# Designing a minibinder against a haloacid dehalogenase

A surface that mixes aromatic and aliphatic side chains with arginines poses a double problem: a binder must cover the hydrophobic parts while leaving the charges partners or access to water. Our target, a haloacid dehalogenase from Collinsella, presents such a surface to a helical minibinder of 63 residues.

Target sequence: MLELSKCPVVLFDFDGTVVNTGPAVLRVARQTLHEAGFDDAEIPDLTPIIGPPIEQGFIITMGVDRPQADRLVERYREIFNETVRPGDYPPLPGMVELLEDLKASGRRLAVATSRLETSCNTMLRGIGLDVFEVVCGRVHGVRETKADSIRGALAGLGASPAEAVMVGDRHNDVDGAHEVGLPCVGLYSGAASPGEHERAGAECVCHSVQELRGVLLA

Starting binder: GDEEIRAEIERLKELREMTEEELEEAIAAVGSEDDIPRLLIVDMIYENLDNINYKIERLEAML

A model of the two together, with the target as the first chain:
Amino acid sequence: MLELSKCPVVLFDFDGTVVNTGPAVLRVARQTLHEAGFDDAEIPDLTPIIGPPIEQGFIITMGVDRPQADRLVERYREIFNETVRPGDYPPLPGMVELLEDLKASGRRLAVATSRLETSCNTMLRGIGLDVFEVVCGRVHGVRETKADSIRGALAGLGASPAEAVMVGDRHNDVDGAHEVGLPCVGLYSGAASPGEHERAGAECVCHSVQELRGVLLA
Amino acid sequence: GDEEIRAEIERLKELREMTEEELEEAIAAVGSEDDIPRLLIVDMIYENLDNINYKIERLEAML
Repeated sequence: MLELSKCPVVLFDFDGTVVNTGPAVLRVARQTLHEAGFDDAEIPDLTPIIGPPIEQGFIITMGVDRPQADRLVERYREIFNETVRPGDYPPLPGMVELLEDLKASGRRLAVATSRLETSCNTMLRGIGLDVFEVVCGRVHGVRETKADSIRGALAGLGASPAEAVMVGDRHNDVDGAHEVGLPCVGLYSGAASPGEHERAGAECVCHSVQELRGVLLA
Repeated sequence: GDEEIRAEIERLKELREMTEEELEEAIAAVGSEDDIPRLLIVDMIYENLDNINYKIERLEAML
């Protein structure tokens, strides 16, 4: 049996694992639809817009055709540029406490993300989260895959895959961890389709930060 | 059937090419490491490409 609670190194994906990207997407999507002339009575629950590419999200939620979805996406990206700030990506409920407790227990923490490394560092500074010893993300032309980020995080810690567990919310976190040779806990936090982590072969699956706490701090 | 799967793969490959062009434009538009909104757009396009590639991989495995 794999003892995940005893891995001295825990690597985290960022989006959908440490922080919740959904609120910013929903706010900007609603503003986009308001500018396009839809009032609140015409806008259904937009939650399904989270996860798929944004043009598919508009089609799924609003029933618009592809040309109209493309126009909405163009305006969505403009509004996103104008209005979104680091504080719009809050940590998942309970995640800061979990990270602090892991660090207090002697675990070494790093980020291994597909997000641009510069973006990730700026967002961490913006939310005041300072628990990660190493932050590795996408660096154009240098690190382009999840596995590259995982290798970078382990190298920065001076750790081997045998000492580590990856935590992430999408199949590529599982795939990337397995490519490097470490186990992965798949977290269902909203973006993954049903069964995504299991199909990818995640060693453990959690449906909340509270379940994740139970696995990592058993 | 297989013909429908192959057609969807080709559609996704076309979408990927368009998305790769969007990525190049988005990267070029970034002014600095502190241009957070534009960096978030770049990150979103990278995620779109990852999802497109995943879908293509899954569909190819069905053939």

Computation, rather than measurement, supplies every structure here and every verdict on whether binding rises, falls or holds. Each mutant is built from the working design, the best so far, and compared with it. Substitutions are always in the binder, whose second helix makes most of the starting contacts.

## Leucine in place of Glu22, methionine of Glu33 and Tyr54, isoleucine of Leu39

The predicted effect on affinity is detrimental. Glu22, in the first helix, forms a salt bridge with target Arg77 that leucine cannot make, and Tyr54 rests on target His171. The other positions only graze the target. The mutant has no reliable placement, and no single substitution can be blamed.

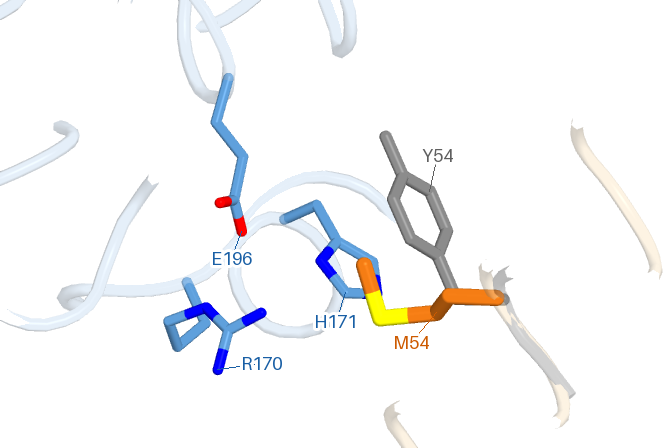
Methionine in place of Tyr54, overlaid on the earlier pose near target His171, with the old side chain gray, the new orange and target residues blue. Only one of the repeated predictions is pictured each time, with dashes for its possible hydrogen bonds; the description keeps to bonds found in a majority of the models.

## Tyrosine in place of Leu40

Under this substitution, the interface is predicted to weaken. Leu40 nestles against target Phe80, Tyr89 and Met123. No dependable pose emerges with tyrosine, suggesting that this hydrophobic patch poorly accommodates a longer, hydroxyl-tipped ring.

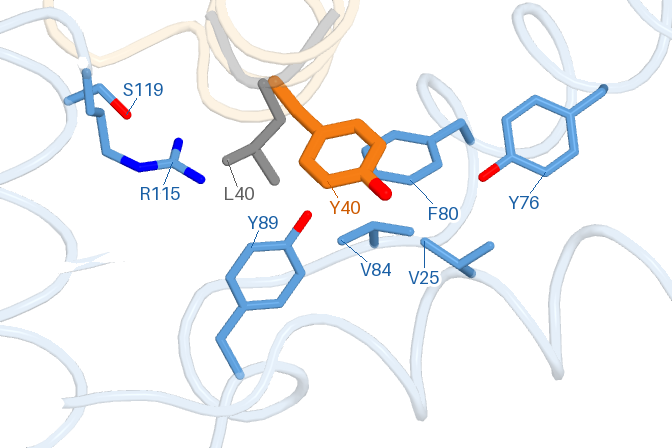
Tyrosine in place of Leu40, overlaid on the earlier pose near target Phe80 and Tyr89.

## Arginine in place of Glu33

With arginine installed, we expect an inferior binder. Glu33 sits in a loop and only brushes target Thr118, which does not explain why the mutant's placement becomes uncertain. Charge reversal near an arginine-rich surface may contribute.

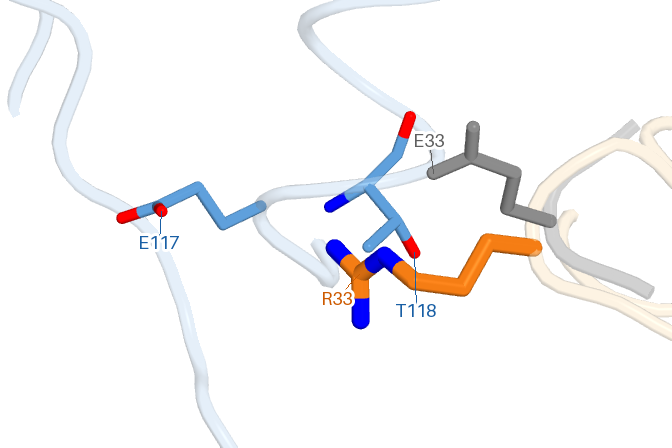
Arginine in place of Glu33, overlaid on the earlier pose near target Glu117 and Thr118.

## Threonine in place of Pro37, glutamate of Ile41

With this pair, modelled engagement is worse than the working design's. Pro37 touches target Asn81, while Ile41 lies against target Arg77 and Phe80. The mutant docks unconvincingly, perhaps because a carboxylate is costly to bury beside phenylalanine.

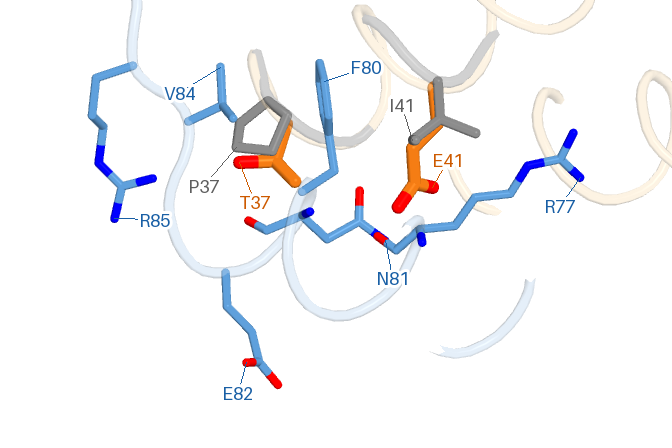
Glu41 and Thr37, overlaid on the earlier pose near target Arg77, Phe80 and Asn81.

## Aspartate in place of Glu22, asparagine of Asp43, glutamate of Met44, tryptophan of Tyr54

This mutant is computed to engage the target less strongly, and its pose is unresolved. Asp43 forms a salt bridge with target Arg115 and hydrogen-bonds to target Ser119 and the Leu116 backbone. Asparagine removes its charge, while glutamate puts a charge where Met44 meets target Tyr76. Either could hurt, as could the other substitutions.

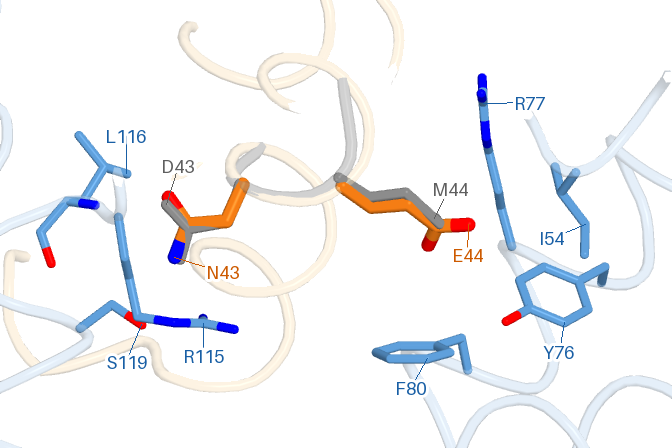
Asn43 and Glu44, overlaid on the earlier pose near target Arg115 and Tyr76.

## Proline in place of Ile41, asparagine of Ile45

The binder is now predicted to bind less readily, with no trustworthy pose. Ile41 covers target Arg77 and Phe80, and Ile45 skims that arginine. Proline lacks the amide hydrogen that a helix uses, so distortion may compound the loss of hydrophobic surface.

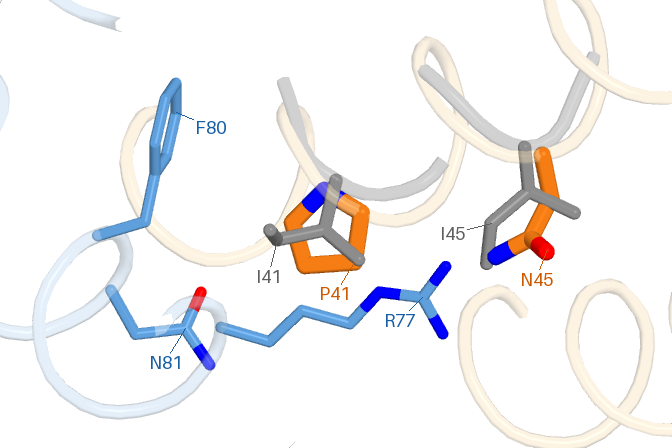
Pro41 and Asn45, overlaid on the earlier pose near target Arg77 and Phe80.

## Valine in place of Leu15, leucine of Pro37, arginine of Leu40, serine of Asp43

The expected effect on affinity is unfavorable, and docking is uncertain. Arginine brings charge to the hydrophobic patch under Leu40, and serine cannot keep the salt bridge to target Arg115. Both are plausible causes, though neither is tested alone.

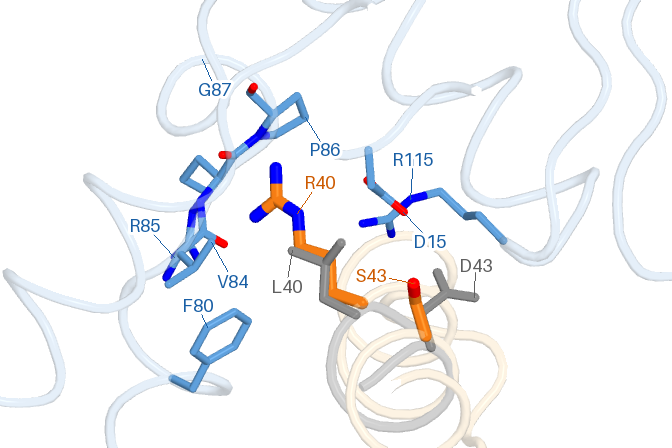
Arg40 and Ser43, overlaid on the earlier pose near target Phe80 and Arg115.

## Glutamate in place of Pro37, asparagine of Asp50, phenylalanine of Tyr54, alanine of Met62

Under these substitutions, the modelled interface weakens. Asp50 gives up the charge that pairs with target Arg138, and Tyr54 loses its hydroxyl beside target His171. Met62 has no steady contact to lose. Without a credible pose, the cause stays open.

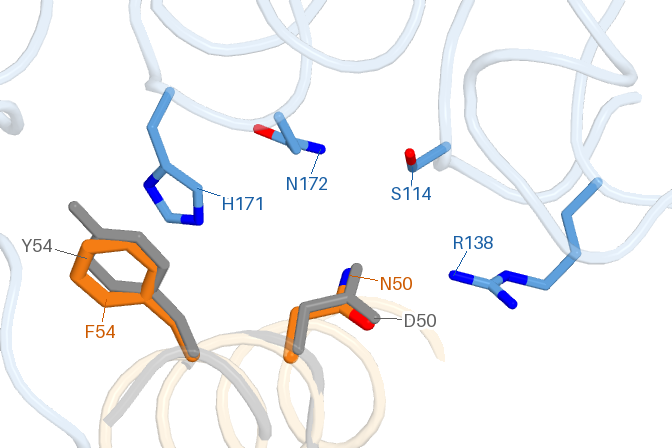
Phe54 and Asn50, overlaid on the earlier pose near target His171 and Arg138.

## Tyrosine in place of Ile41

With tyrosine installed, the prediction is a far superior binder. The ring keeps isoleucine's contacts with target Arg77 and Phe80 and also reaches target Tyr76. Further along, binder Asn48 and Asn51 gain hydrogen bonds to the backbone of target Gly51. A broad ring probably suits this aromatic and cationic surface, helping to seat the helix. This mutant becomes the working design.

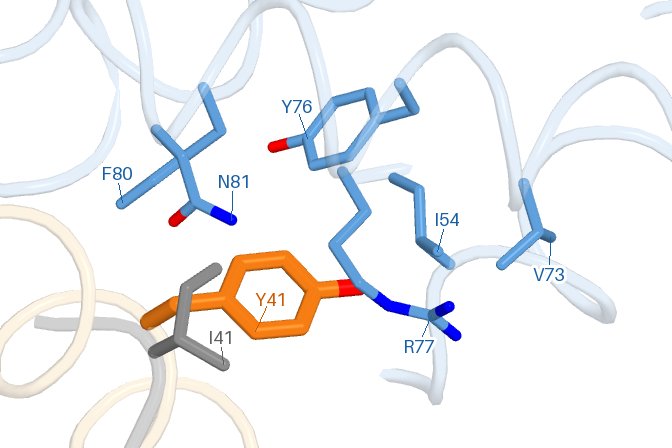
Tyrosine in place of Ile41, beside target Tyr76, Arg77 and Phe80.

## Alanine in place of Arg11 and Pro37, phenylalanine of Leu39, serine of Arg58

With these in place, predicted engagement falls below the working design's. Position 11 loses a hydrogen bond to target Gln56, and Phe39 only grazes target Leu116, where leucine packs. Ser58 removes a like-charge encounter with target Arg199, but the packing there disappears too, as does the hydrogen bond from binder Tyr54.

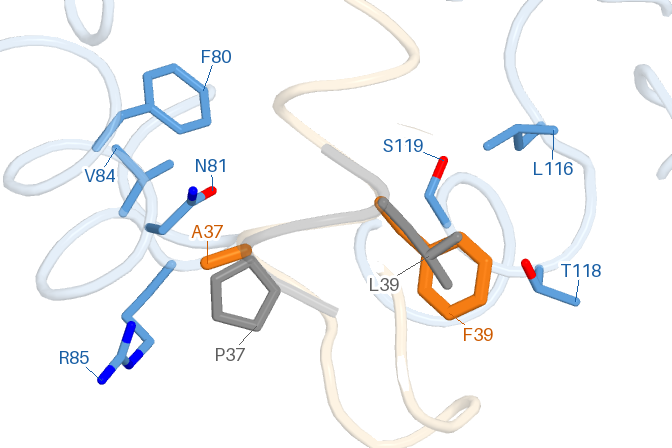
Ala37 and Phe39, near target Asn81 and Leu116.

## Lysine in place of Arg11, methionine of Leu15 and Glu22, phenylalanine of Tyr54

This mutant engages the target less strongly in the model. Met15 preserves leucine's contacts, but Lys11 loses the hydrogen bond to target Gln56, and Met22 the salt bridge to target Arg77. Phe54 still meets target His171 yet cannot hydrogen-bond to target Arg199. Together, these polar losses may explain the decline.

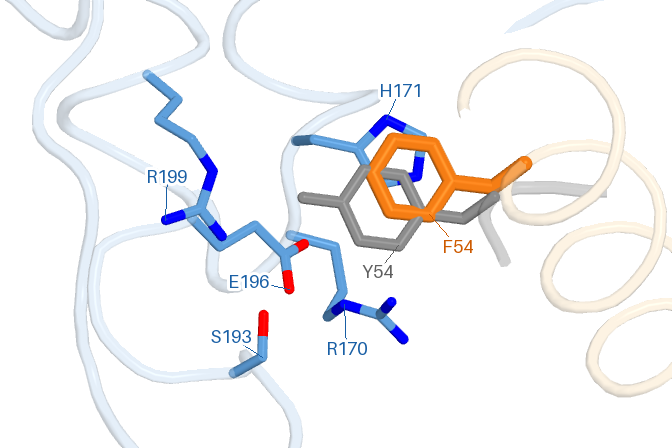
Phenylalanine in place of Tyr54, near target His171, Glu196 and Arg199.

## Leucine in place of Tyr41, Val42 and Asn48, tryptophan of Arg58

The binder is now expected to bind far less readily. Leu41 touches only target Asn81, abandoning target Tyr76, Arg77 and Phe80. Leu48 cannot reproduce asparagine's hydrogen bonds to the backbone of target Gly51 and Pro52. Positions 42 and 58 keep their partners, so the former losses are likelier causes.

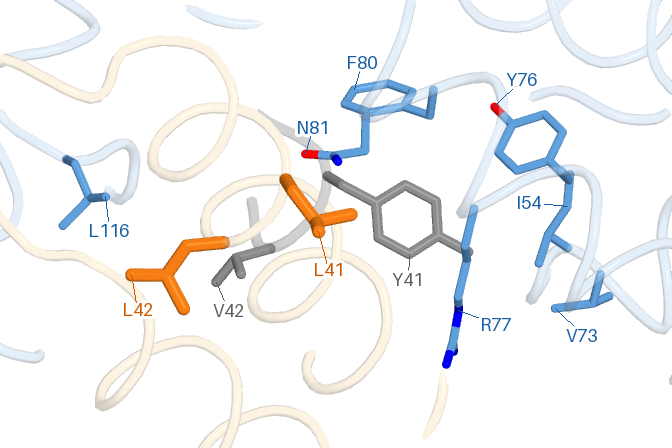
Leu41 and Leu42, near target Phe80, Asn81 and Leu116.

## Alanine in place of Leu15 and Arg58, threonine of Ile36, glycine of Leu39

The computed effect on affinity is strongly detrimental, with no reliable pose. Leu15 contacts target Pro53, Ile36 target Pro86, Leu39 target Leu116, and Arg58 target Arg199. Trimming them all removes packing surface, and glycine may also loosen the helix.

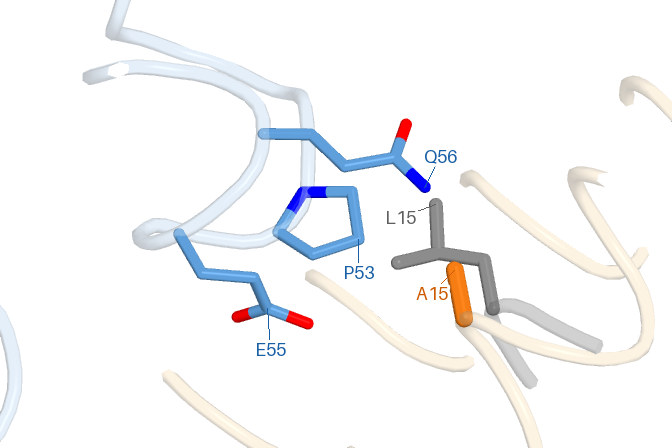
Alanine in place of Leu15, near target Pro53, Glu55 and Gln56.

## Lysine in place of Pro37, arginine of Leu39, phenylalanine of Leu40, glutamate of Asp43

Under these substitutions, we expect a much weaker interface, and no convincing complex emerges. Phenylalanine may crowd the patch under Leu40, while glutamate's extra carbon may misalign the network around target Arg115 and Ser119. The added positive charges are also suspects.

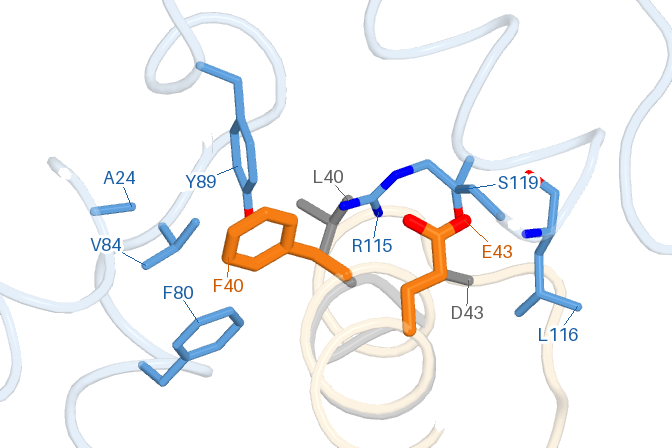
Phe40 and Glu43, overlaid on the earlier pose near target Phe80 and Arg115.

## Proline in place of Glu22, phenylalanine of Tyr41 and Ile52, methionine of Tyr46

With these installed, the prediction is a far inferior binder of uncertain placement. Proline removes the salt bridge to target Arg77 and may disturb the first helix. Tyr46 gives up its ring against target Arg138, and position 52 grows beside target Pro53. We therefore cannot tell whether the Tyr41 hydroxyl matters.

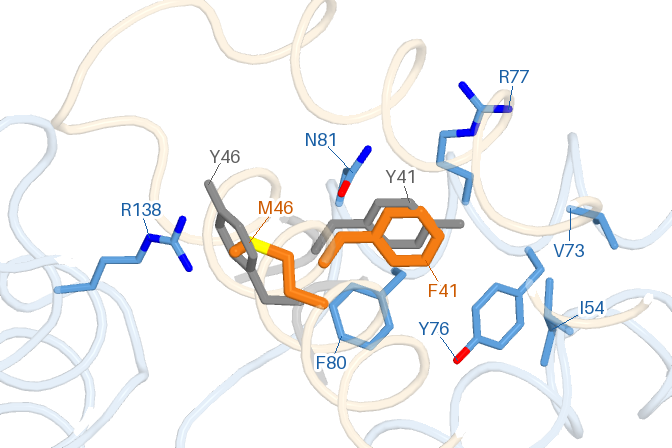
Phe41 and Met46, near target Tyr76, Phe80 and Arg138.

## Isoleucine in place of Pro37, tyrosine of Lys55

With this pair, predicted engagement is far better than the working design's. Position 37 shifts from target Asn81 to Arg85. Lys55 has no steady partner, whereas tyrosine lies against target Pro52 and Pro53; aromatic rings often stack well on proline. Binder Glu8 gains a salt bridge to target Arg66, although Leu40 leaves target Phe80. The credit cannot be divided, and both substitutions enter the working design.

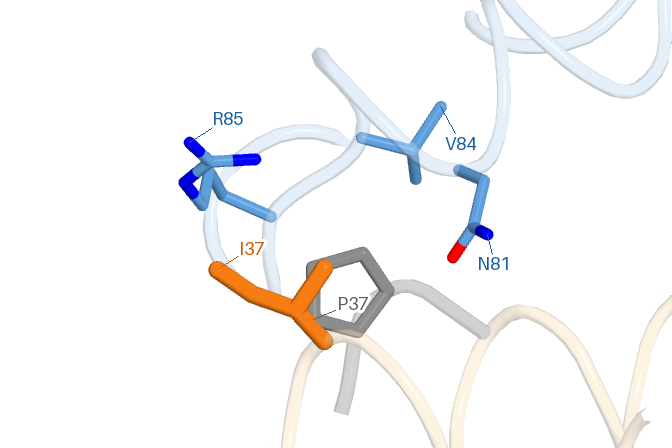
Isoleucine in place of Pro37, near target Asn81, Val84 and Arg85.

## Tyrosine in place of Leu15, aspartate of Glu33, lysine of Arg38, proline of Tyr41

This mutant is modelled to engage the target far less strongly, without a dependable pose. Arg38 hydrogen-bonds to target Asn81, and Tyr41 now rests on target Arg77 and Asn81. Proline removes that ring and probably strains the helix, although the other substitutions may contribute.

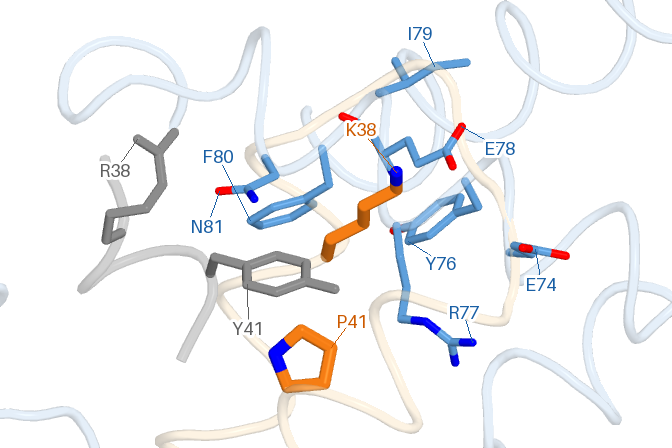
Pro41 and Lys38, overlaid on the earlier pose near target Arg77 and Asn81.

## Glutamate in place of Asp2, tyrosine of Arg11, valine of Glu22, glutamine of Asn48

The binder is now predicted to bind more readily. Tyr11 keeps contact with target Arg66 without arginine's like charge, and hydrogen-bonds to target Asp70. Val22 packs against target Arg77, which Glu22 by now barely reaches. Gln48 trades hydrogen bonds with target Ile54 and Glu55 for one with Arg77, while resting on Ile54. Glu2 makes no steady contact. Relieved repulsion and added packing plausibly help, and all these substitutions are kept.

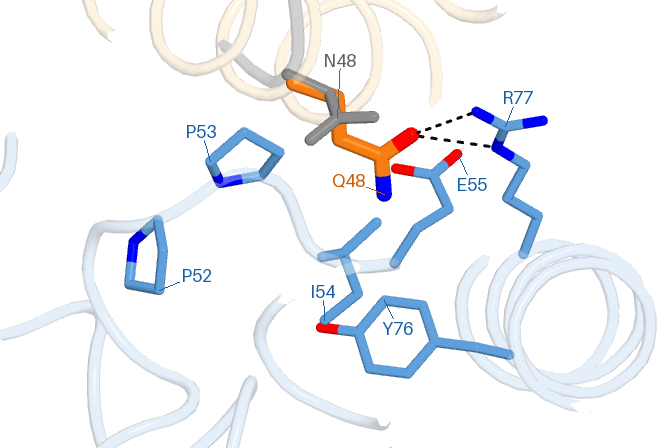
Glutamine in place of Asn48, near target Ile54, Glu55 and Arg77.

## The resulting design

That mutant is the best overall, with a confidently modelled interface and far better predicted binding than the start.

Final binder: GEEEIRAEIEYLKELREMTEEVLEEAIAAVGSEDDIIRLLYVDMIYEQLDNINYYIERLEAML

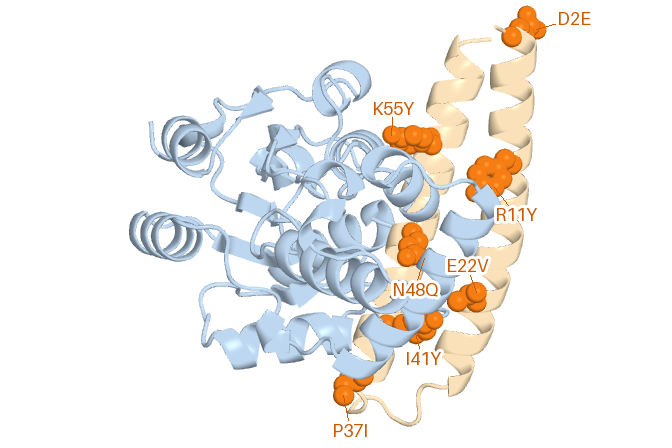
The final complex, target pale blue and binder pale orange, with side chains that differ from the start as orange spheres.

## What this target wants

The predictions favor a second helix that combines packing with well-placed polar groups. Tyrosine at binder position 41, beside target Arg77, is the only improvement isolated by a single substitution. Leu40 supplies aliphatic packing near target Tyr89, and Met44 covers target Tyr76 and Phe80. Asp43 provides a short carboxylate for target Arg115, Ser119 and the Leu116 backbone, while Tyr54 offers a ring to target His171 and a hydroxyl to Arg199.

Support for other positions comes from grouped substitutions: isoleucine at 37 against target Arg85, tyrosine at 55 over target Pro52 and Pro53, uncharged tyrosine at 11 beside target Arg66, and Val22 and Gln48 around target Arg77.

The predictions disfavor tyrosine at 40 and arginine at 33. More tentatively, they argue against replacing Asp43, putting charge on the hydrophobic patches, trimming several packing side chains together, or introducing proline in mid-helix.